A binder to a protein surface that mixes hydrophobic and charged side chains has a difficult balance to strike. It must cover the nonpolar groups closely enough to displace water, while leaving each nearby charge either solvated or paired. Here the surface is a largely helical patch on a bacterial transcription regulator PadR N-terminal domain-containing protein, and the binder is a nanobody. All structures and binding outcomes below are computed predictions, and none comes from an experiment.

Target sequence: MNSLISSDVIRGYNDIIILFMLLEDESYGYEISKNIRRLSEDKYIIKETTLYSTFNRLEKNKYIESFYKDETFGKRRTYYRITPLGRVYYKEKCREWDLTKEVINKFIKES

Starting nanobody: EVQLVESGGGLVQAGGSLRLFCAASGFTFSTYWMAWLRQAPGKRREWVAYIELDGSAGYADSVRDRFTISRDNAKNTVSLQMNSLKPEDTAIYFCAAIDVGPSGRRSAANLEIHWGQGTQVTVSS

Residues are numbered sequentially along each chain, without an antibody numbering scheme. Substitutions are always in the nanobody, and each design is compared with its parent, the best design up to that point.

## Design 1: W33L/A108S

W33 in CDR1 rests against target P84, while A108 in CDR3 only grazes target L23 and R87. With both replaced, predicted binding is much weaker. The model finds no reliable placement for the nanobody, so there are no new contacts to read. Losing the broad tryptophan ring is a plausible cause, but the two substitutions cannot be separated here.

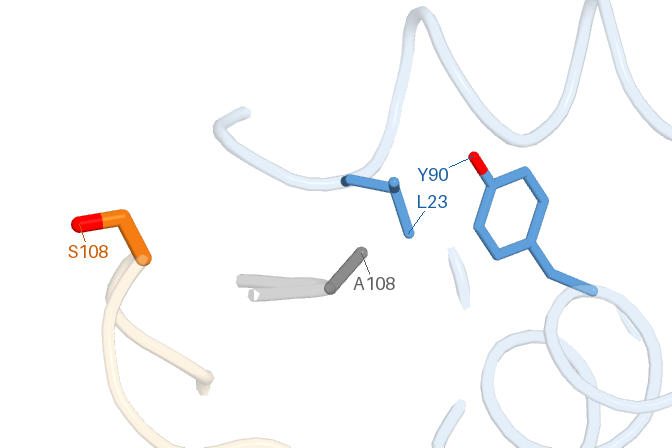
A108S is overlaid on the parent's pose near target L23 and Y90, with the old side chain in gray, the new one in orange and target residues in blue. Here and below, any dashes link polar atoms that lie close in one sampled model; a bond that most other predictions lack is treated as absent in the text.

## Design 2: R105G/S107N

These CDR3 residues lie at the rim of the interface, where R105 brushes target E24 and S107 brushes target L23. The modelled interaction is essentially unchanged, and the parent stays. G105 makes a backbone hydrogen bond to target R87, which N107 touches lightly. Neither original side chain seems essential in this parent.

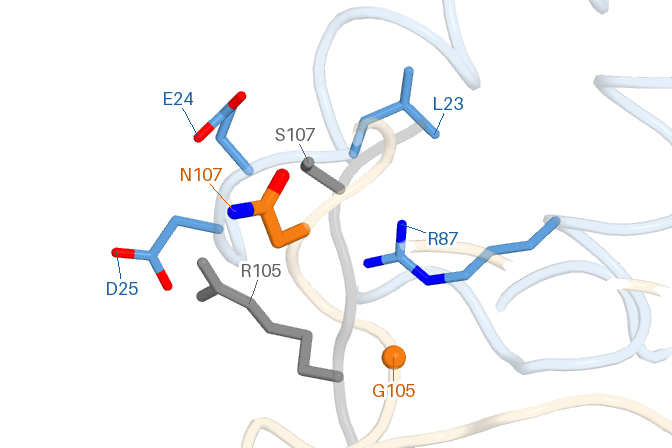
R105G/S107N is shown with target L23, E24, D25 and R87.

## Design 3: W33D

The CDR1 tryptophan that lies against target P84 becomes a small, negatively charged aspartate. This design is a poorer predicted binder, and its bound position is uncertain. Aromatic faces stack well on proline rings, and a carboxylate probably cannot replace that contact.

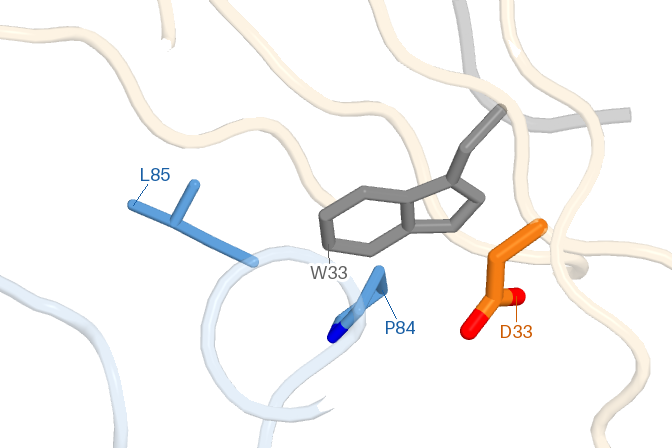
W33D is shown beside target P84 and L85.

## Design 4: R105D/I113S

In CDR3, R105 has only a glancing contact with target E24, whereas I113 sits against target V88 and K91. The design is far less likely to bind, by the model, and yields no dependable complex. Serine removes hydrophobic surface, and aspartate may bring a negative charge near target E24. Either could contribute.

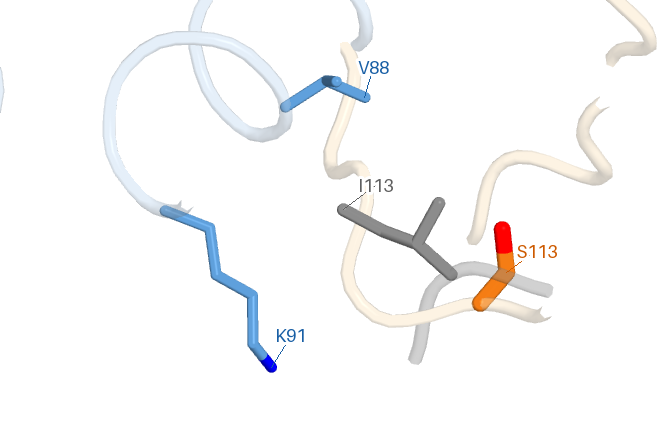
I113S is overlaid on the parent's pose beside target V88 and K91.

## Design 5: Y50M/S107I

Y50 in CDR2 leans on target L85, and S107 in CDR3 skims target L23. The modelled interaction gets much weaker, with no well-defined binding mode. Both new side chains are hydrophobic, which suggests that nonpolar character alone is not enough, although the pair leaves open which position is responsible.

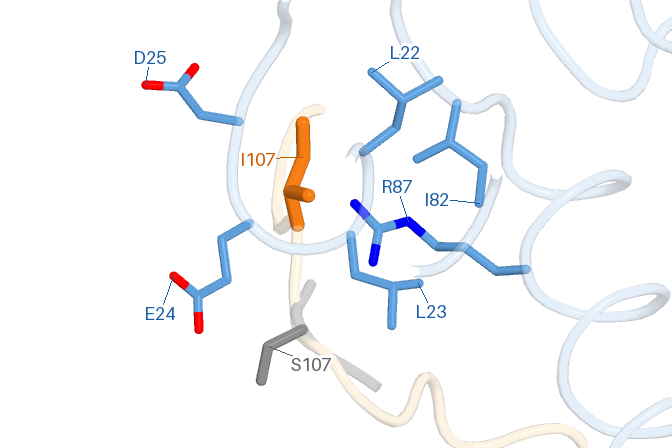
S107I is overlaid on the parent's pose among target L23, E24, D25 and R87.

## Design 6: Y50L/L111Q

Leucine replaces the tyrosine on target L85, and glutamine replaces L111 in CDR3, which lies along target R87 and K91. The result is expected to be a much weaker binder, and the model cannot place it with confidence. Arginine and lysine have hydrocarbon stems that may suit leucine better than glutamine. The missing ring at nanobody position 50 is another possible cause.

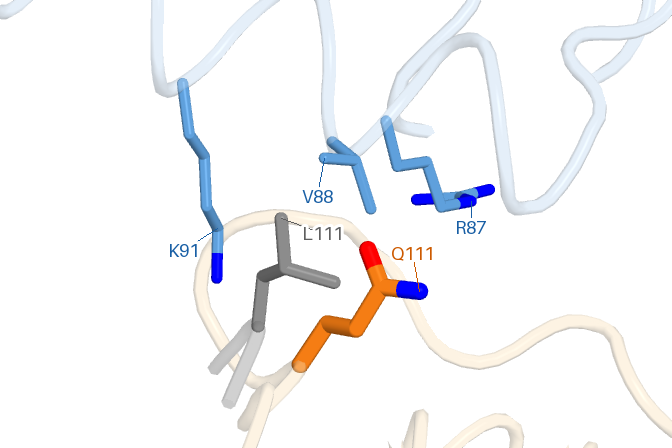
L111Q is shown with target R87, V88 and K91.

## Design 7: Y50R

Only the CDR2 tyrosine touching target L85 changes, this time to arginine. Predicted binding is far weaker, and no trustworthy pose emerges. A flexible, charged side chain is probably a poor substitute for a flat ring against leucine.

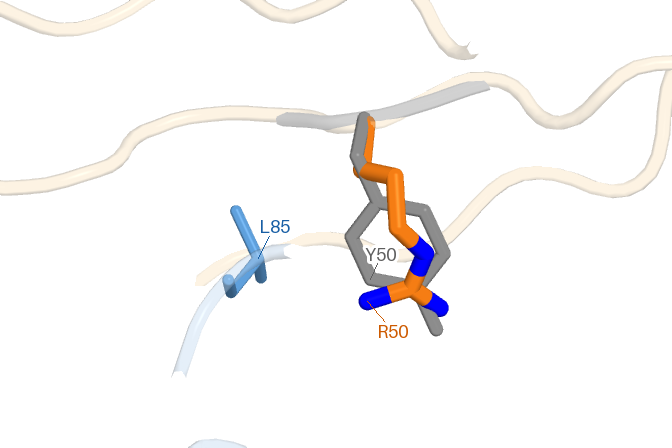
Y50R is overlaid on the parent's pose next to target L85.

## Design 8: W33S/R106G

W33 covers target P84, and R106 in CDR3 makes faint contact with target R87. Shrinking both gives a poorer predicted binder whose placement is unresolved. Any relief from removing a positive charge near target R87 apparently fails to offset the costs, which may include the lost ring and a more flexible loop.

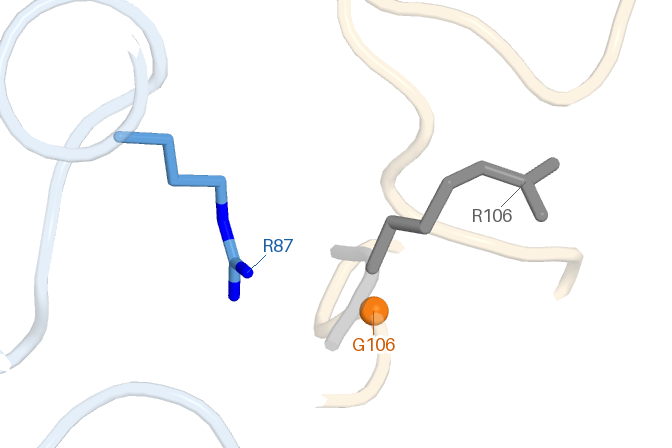
R106G is shown beside target R87.

## Design 9: L111F

The CDR3 leucine lying along target R87 and K91 becomes phenylalanine. Predicted binding is stronger. F111 keeps both contacts and also reaches target L23, so the larger ring likely fills more of the space between that leucine and the stems of the basic residues. L111F is carried forward in the new parent.

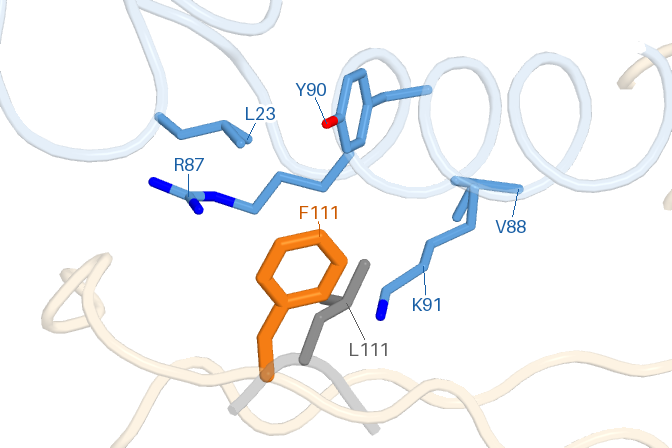
L111F is shown among target L23, R87, V88, Y90 and K91.

## Design 10: I98T/V100E

In this parent's CDR3, I98 contacts target P84 and R87, and V100 also meets P84. The design is about as likely to bind as its parent, by the model, and is not kept. T98 scarcely reaches target P84, but E100 lies against P84 and R87 and forms a salt bridge with the latter. Nanobody F111 also gains contact with target Y90. These gains may be cancelled by looser packing at position 98 and the cost of stripping water from the glutamate.

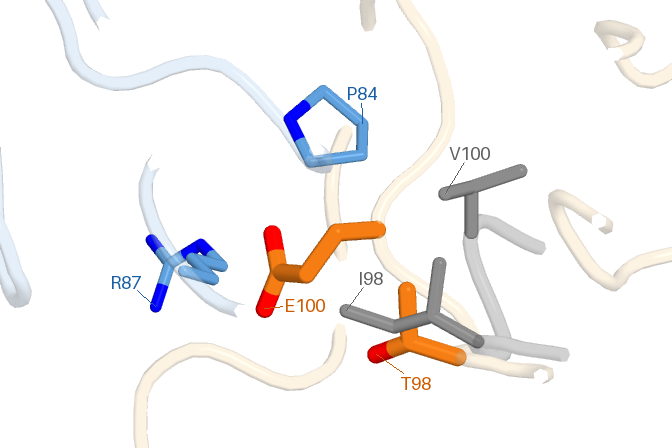
I98T/V100E is shown with target P84 and R87.

## Design 11: Y50M

Methionine again replaces the tyrosine against target L85, now with no accompanying substitution. The design is a much poorer predicted binder, without a credible bound pose. Y50M is therefore damaging on its own and could account for the outcome of design 5. The position seems to need the shape or rigidity of a ring.

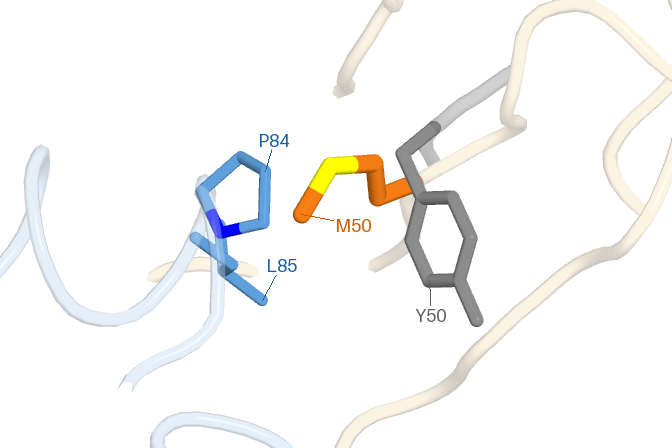
Y50M is shown near target P84 and L85.

## Design 12: I113F

The CDR3 isoleucine resting on target V88 and K91 grows into phenylalanine. Predicted binding hardly moves, so the parent is retained. F113 touches the same residues, but other nanobody contacts shift. F111 gains target V88, framework W115 trades V88 for target E92, and framework R45 loses both its salt bridge with E92 and its unfavorable approach to target R95. The extra bulk appears to redistribute contacts with no net benefit.

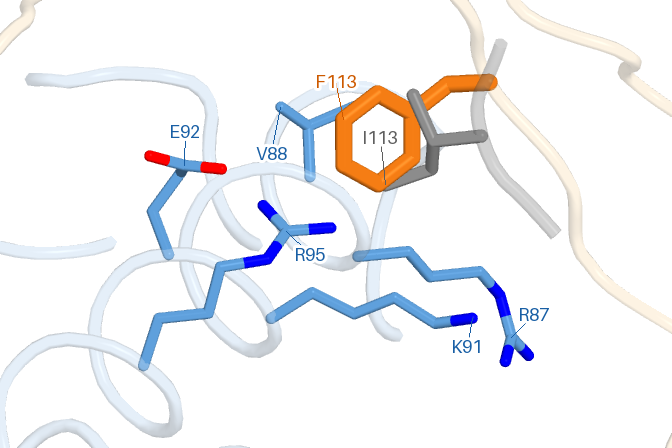
I113F is shown with target R87, V88, K91, E92 and R95.

## Design 13: I98A/I113V

Two CDR3 isoleucines are trimmed: I98, against target P84 and R87, and I113, against target V88 and K91. The modelled interaction gets stronger. A98 only grazes target V88, while V113 preserves the contacts of its predecessor. Elsewhere in the nanobody, V100 gains target R87 and W115 gains target E92. Smaller side chains may let their neighbors settle closer, though neither substitution can be credited alone. Both pass into the new parent.

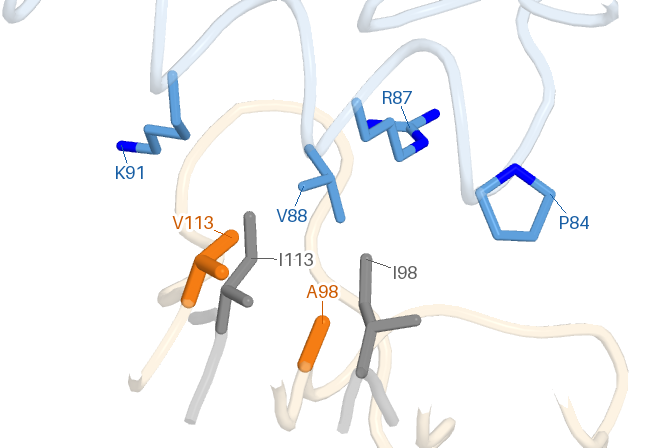
I98A/I113V is shown with target P84, R87, V88 and K91.

## Design 14: Y50L/V113L

Leucine replaces both Y50, on target L85, and V113, on target V88 and K91. This design is expected to be a far weaker binder, and its orientation on the target is undetermined. Position 113 has already accommodated isoleucine and phenylalanine, so suspicion falls mainly on the lost tyrosine, although leucine's different branching could also matter.

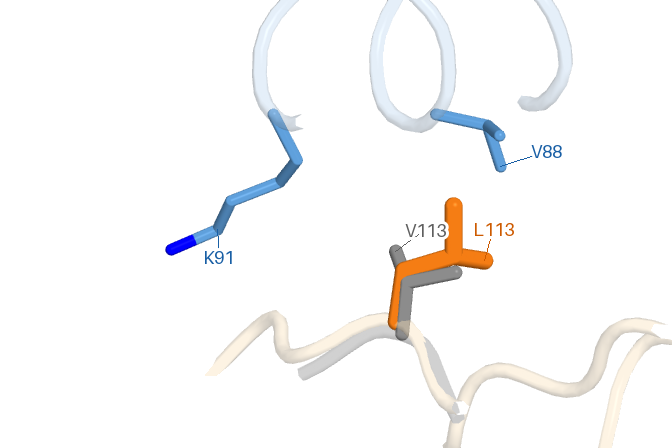
V113L is overlaid on the parent's pose beside target V88 and K91.

## Design 15: Y50F/A108F/F111I/V113I

In the parent, Y50 meets target L85, A108 meets target L23 and E24, and V113 meets target V88 and K91. F111 nestles among target L23, R87 and K91, with a backbone hydrogen bond to K91. With these substitutions, predicted binding is weaker.

F50 still contacts target L85, and F108 makes a backbone hydrogen bond to target R87. However, I111 retains only target R87, and I113 only target V88. Nanobody R45 and W115 also lose target E92, and V100 loses target R87. Thinner packing along CDR3 is a likely explanation. A defined pose survives here, unlike with the nonaromatic replacements of Y50, hinting that its ring matters more than its hydroxyl.

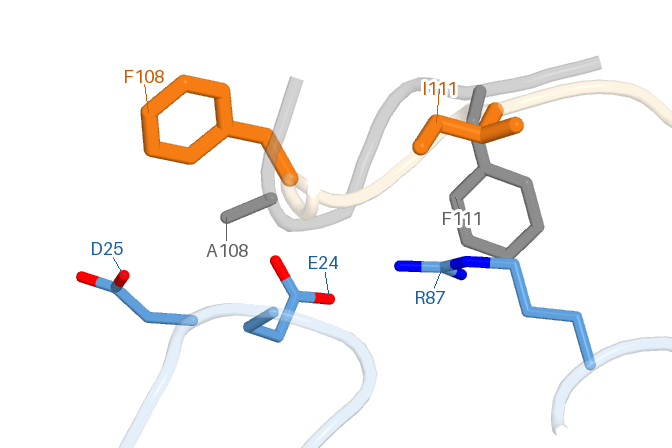
A108F/F111I is shown near target E24, D25 and R87, with the parent overlaid on the new pose.

## Design 16: W33F/E52Y/A98I/A109R

W33 now spans target P84, L85 and V88. E52 in CDR2 just reaches target P84, A98 brushes target V88, and A109 in CDR3 has no consistent partner. The combination is a better predicted binder and becomes the parent.

F33 holds on to target P84 and L85, Y52 settles against P84, and the restored I98 regains P84 and R87. R109 lies against target E24 and forms a salt bridge with it. Meanwhile, nanobody V100 gives up target R87, and A108 gives up target E24. Fuller enclosure of the proline and the new charge pair could both help, but their shares are unknown.

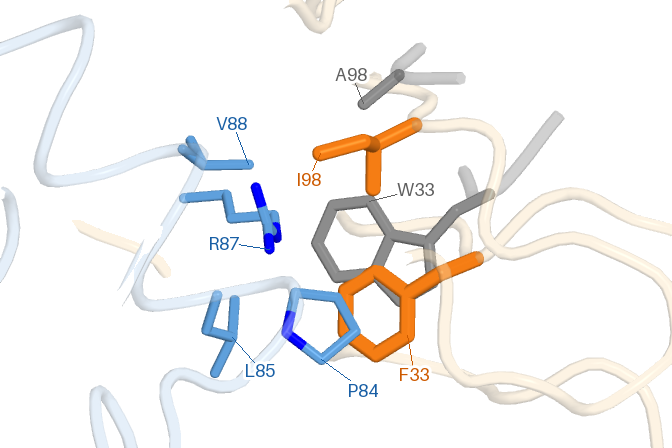
W33F/A98I is shown with target P84, L85, R87 and V88.

## Design 17: F33D/R105Y/R109A/F111A

F33 covers target P84 and L85, R105 lies against the like-charged target R81, and R109 pairs with target E24. F111 contacts target L23, R87, Y90 and K91, with a backbone hydrogen bond to K91. After the substitutions, the modelled interaction gets much weaker and no convincing complex forms. Removing two packed rings and a salt bridge probably overwhelms any relief of repulsion at position 105.

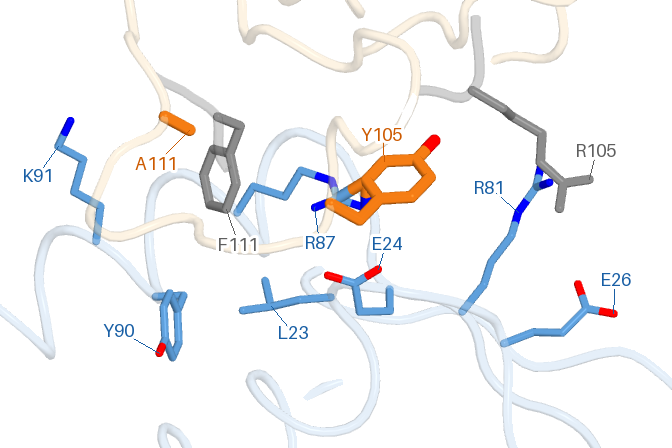
R105Y/F111A is shown with target L23, E24, R81, R87, Y90 and K91.

## Design 18: S107R

S107 in CDR3 hydrogen-bonds to the backbone of target E24. Changing it to arginine leaves predicted binding about the same, and the substitution is not carried forward. R107 forms salt bridges with target D25 and E26, and nanobody R106 gains packing against target R87. Charge pairs at the rim compete with water and restrain flexible side chains, so they may be worth little more than the hydrogen bond they replace.

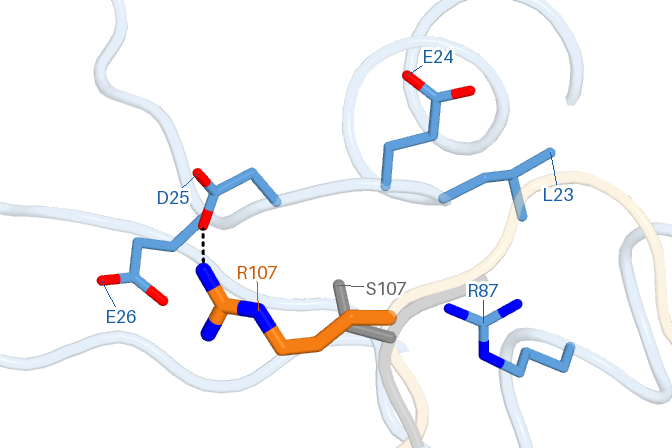
S107R is shown with target L23, E24, D25, E26 and R87.

## Design 19: F33V

Valine replaces the CDR1 phenylalanine that covers target P84 and L85. By the model, this design is much less likely to bind. V33 reaches target P84 but no longer L85, and framework W47 loses target Y63. Nanobody I98 gains target V88 and R44 moves away from the like-charged target K93, evidently without compensating. As with earlier substitutions here, the likely lesson is that position 33 needs an aromatic face.

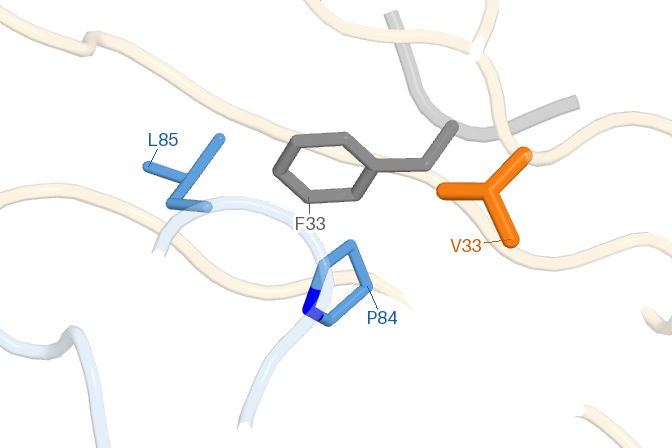
F33V is shown beside target P84 and L85.

## What the predictions favor

Design 16 is the best overall, and is expected to be a much stronger binder than the starting nanobody. It differs from the start by W33F/E52Y/A109R/L111F/I113V, with position 98 back at isoleucine. Its interface is predicted with moderate confidence.

Final nanobody: EVQLVESGGGLVQAGGSLRLFCAASGFTFSTYFMAWLRQAPGKRREWVAYIYLDGSAGYADSVRDRFTISRDNAKNTVSLQMNSLKPEDTAIYFCAAIDVGPSGRRSARNFEVHWGQGTQVTVSS

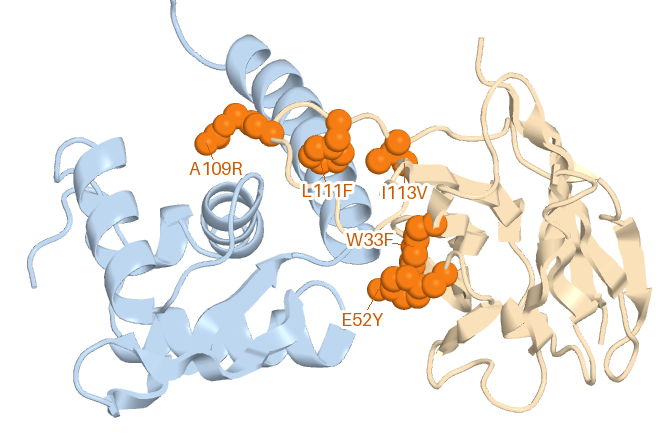
The whole final complex is shown with the target in pale blue, the nanobody in pale orange and the side chains that differ from the start as orange spheres.

The predictions favor aromatic side chains over target P84 and L85: phenylalanine or tryptophan at nanobody position 33, and tyrosine at 50. Y52, I98 and V100 add cover around the proline, although Y52 is never tested alone and positions 98 and 100 tolerate some change. The clearest single gain is phenylalanine at 111, whose ring fits among target L23, R87, Y90 and K91. Position 113 suits a hydrophobic side chain against target V88 and K91, where valine suffices and phenylalanine offers no advantage over isoleucine.

The nanobody framework also takes part, though no substitution tests it. W47 contacts target N61, K62, Y63 and L85, and W115 contacts target V88 and E92, while R44 and R45 pair with target E96 and E92, respectively. At the target's acidic loop, nanobody R109 belongs to a favorable combination, but added salt bridges do not reliably strengthen predicted binding.

The changes to avoid, by the model, are nonaromatic residues at 33 or 50, even hydrophobic ones. Small or polar residues at 111 and serine at 113 also look unfavorable, though they appear only alongside other substitutions. Above all, the predictions favor keeping rings closely fitted to the target's proline, leucines and the nonpolar stems of its charged side chains.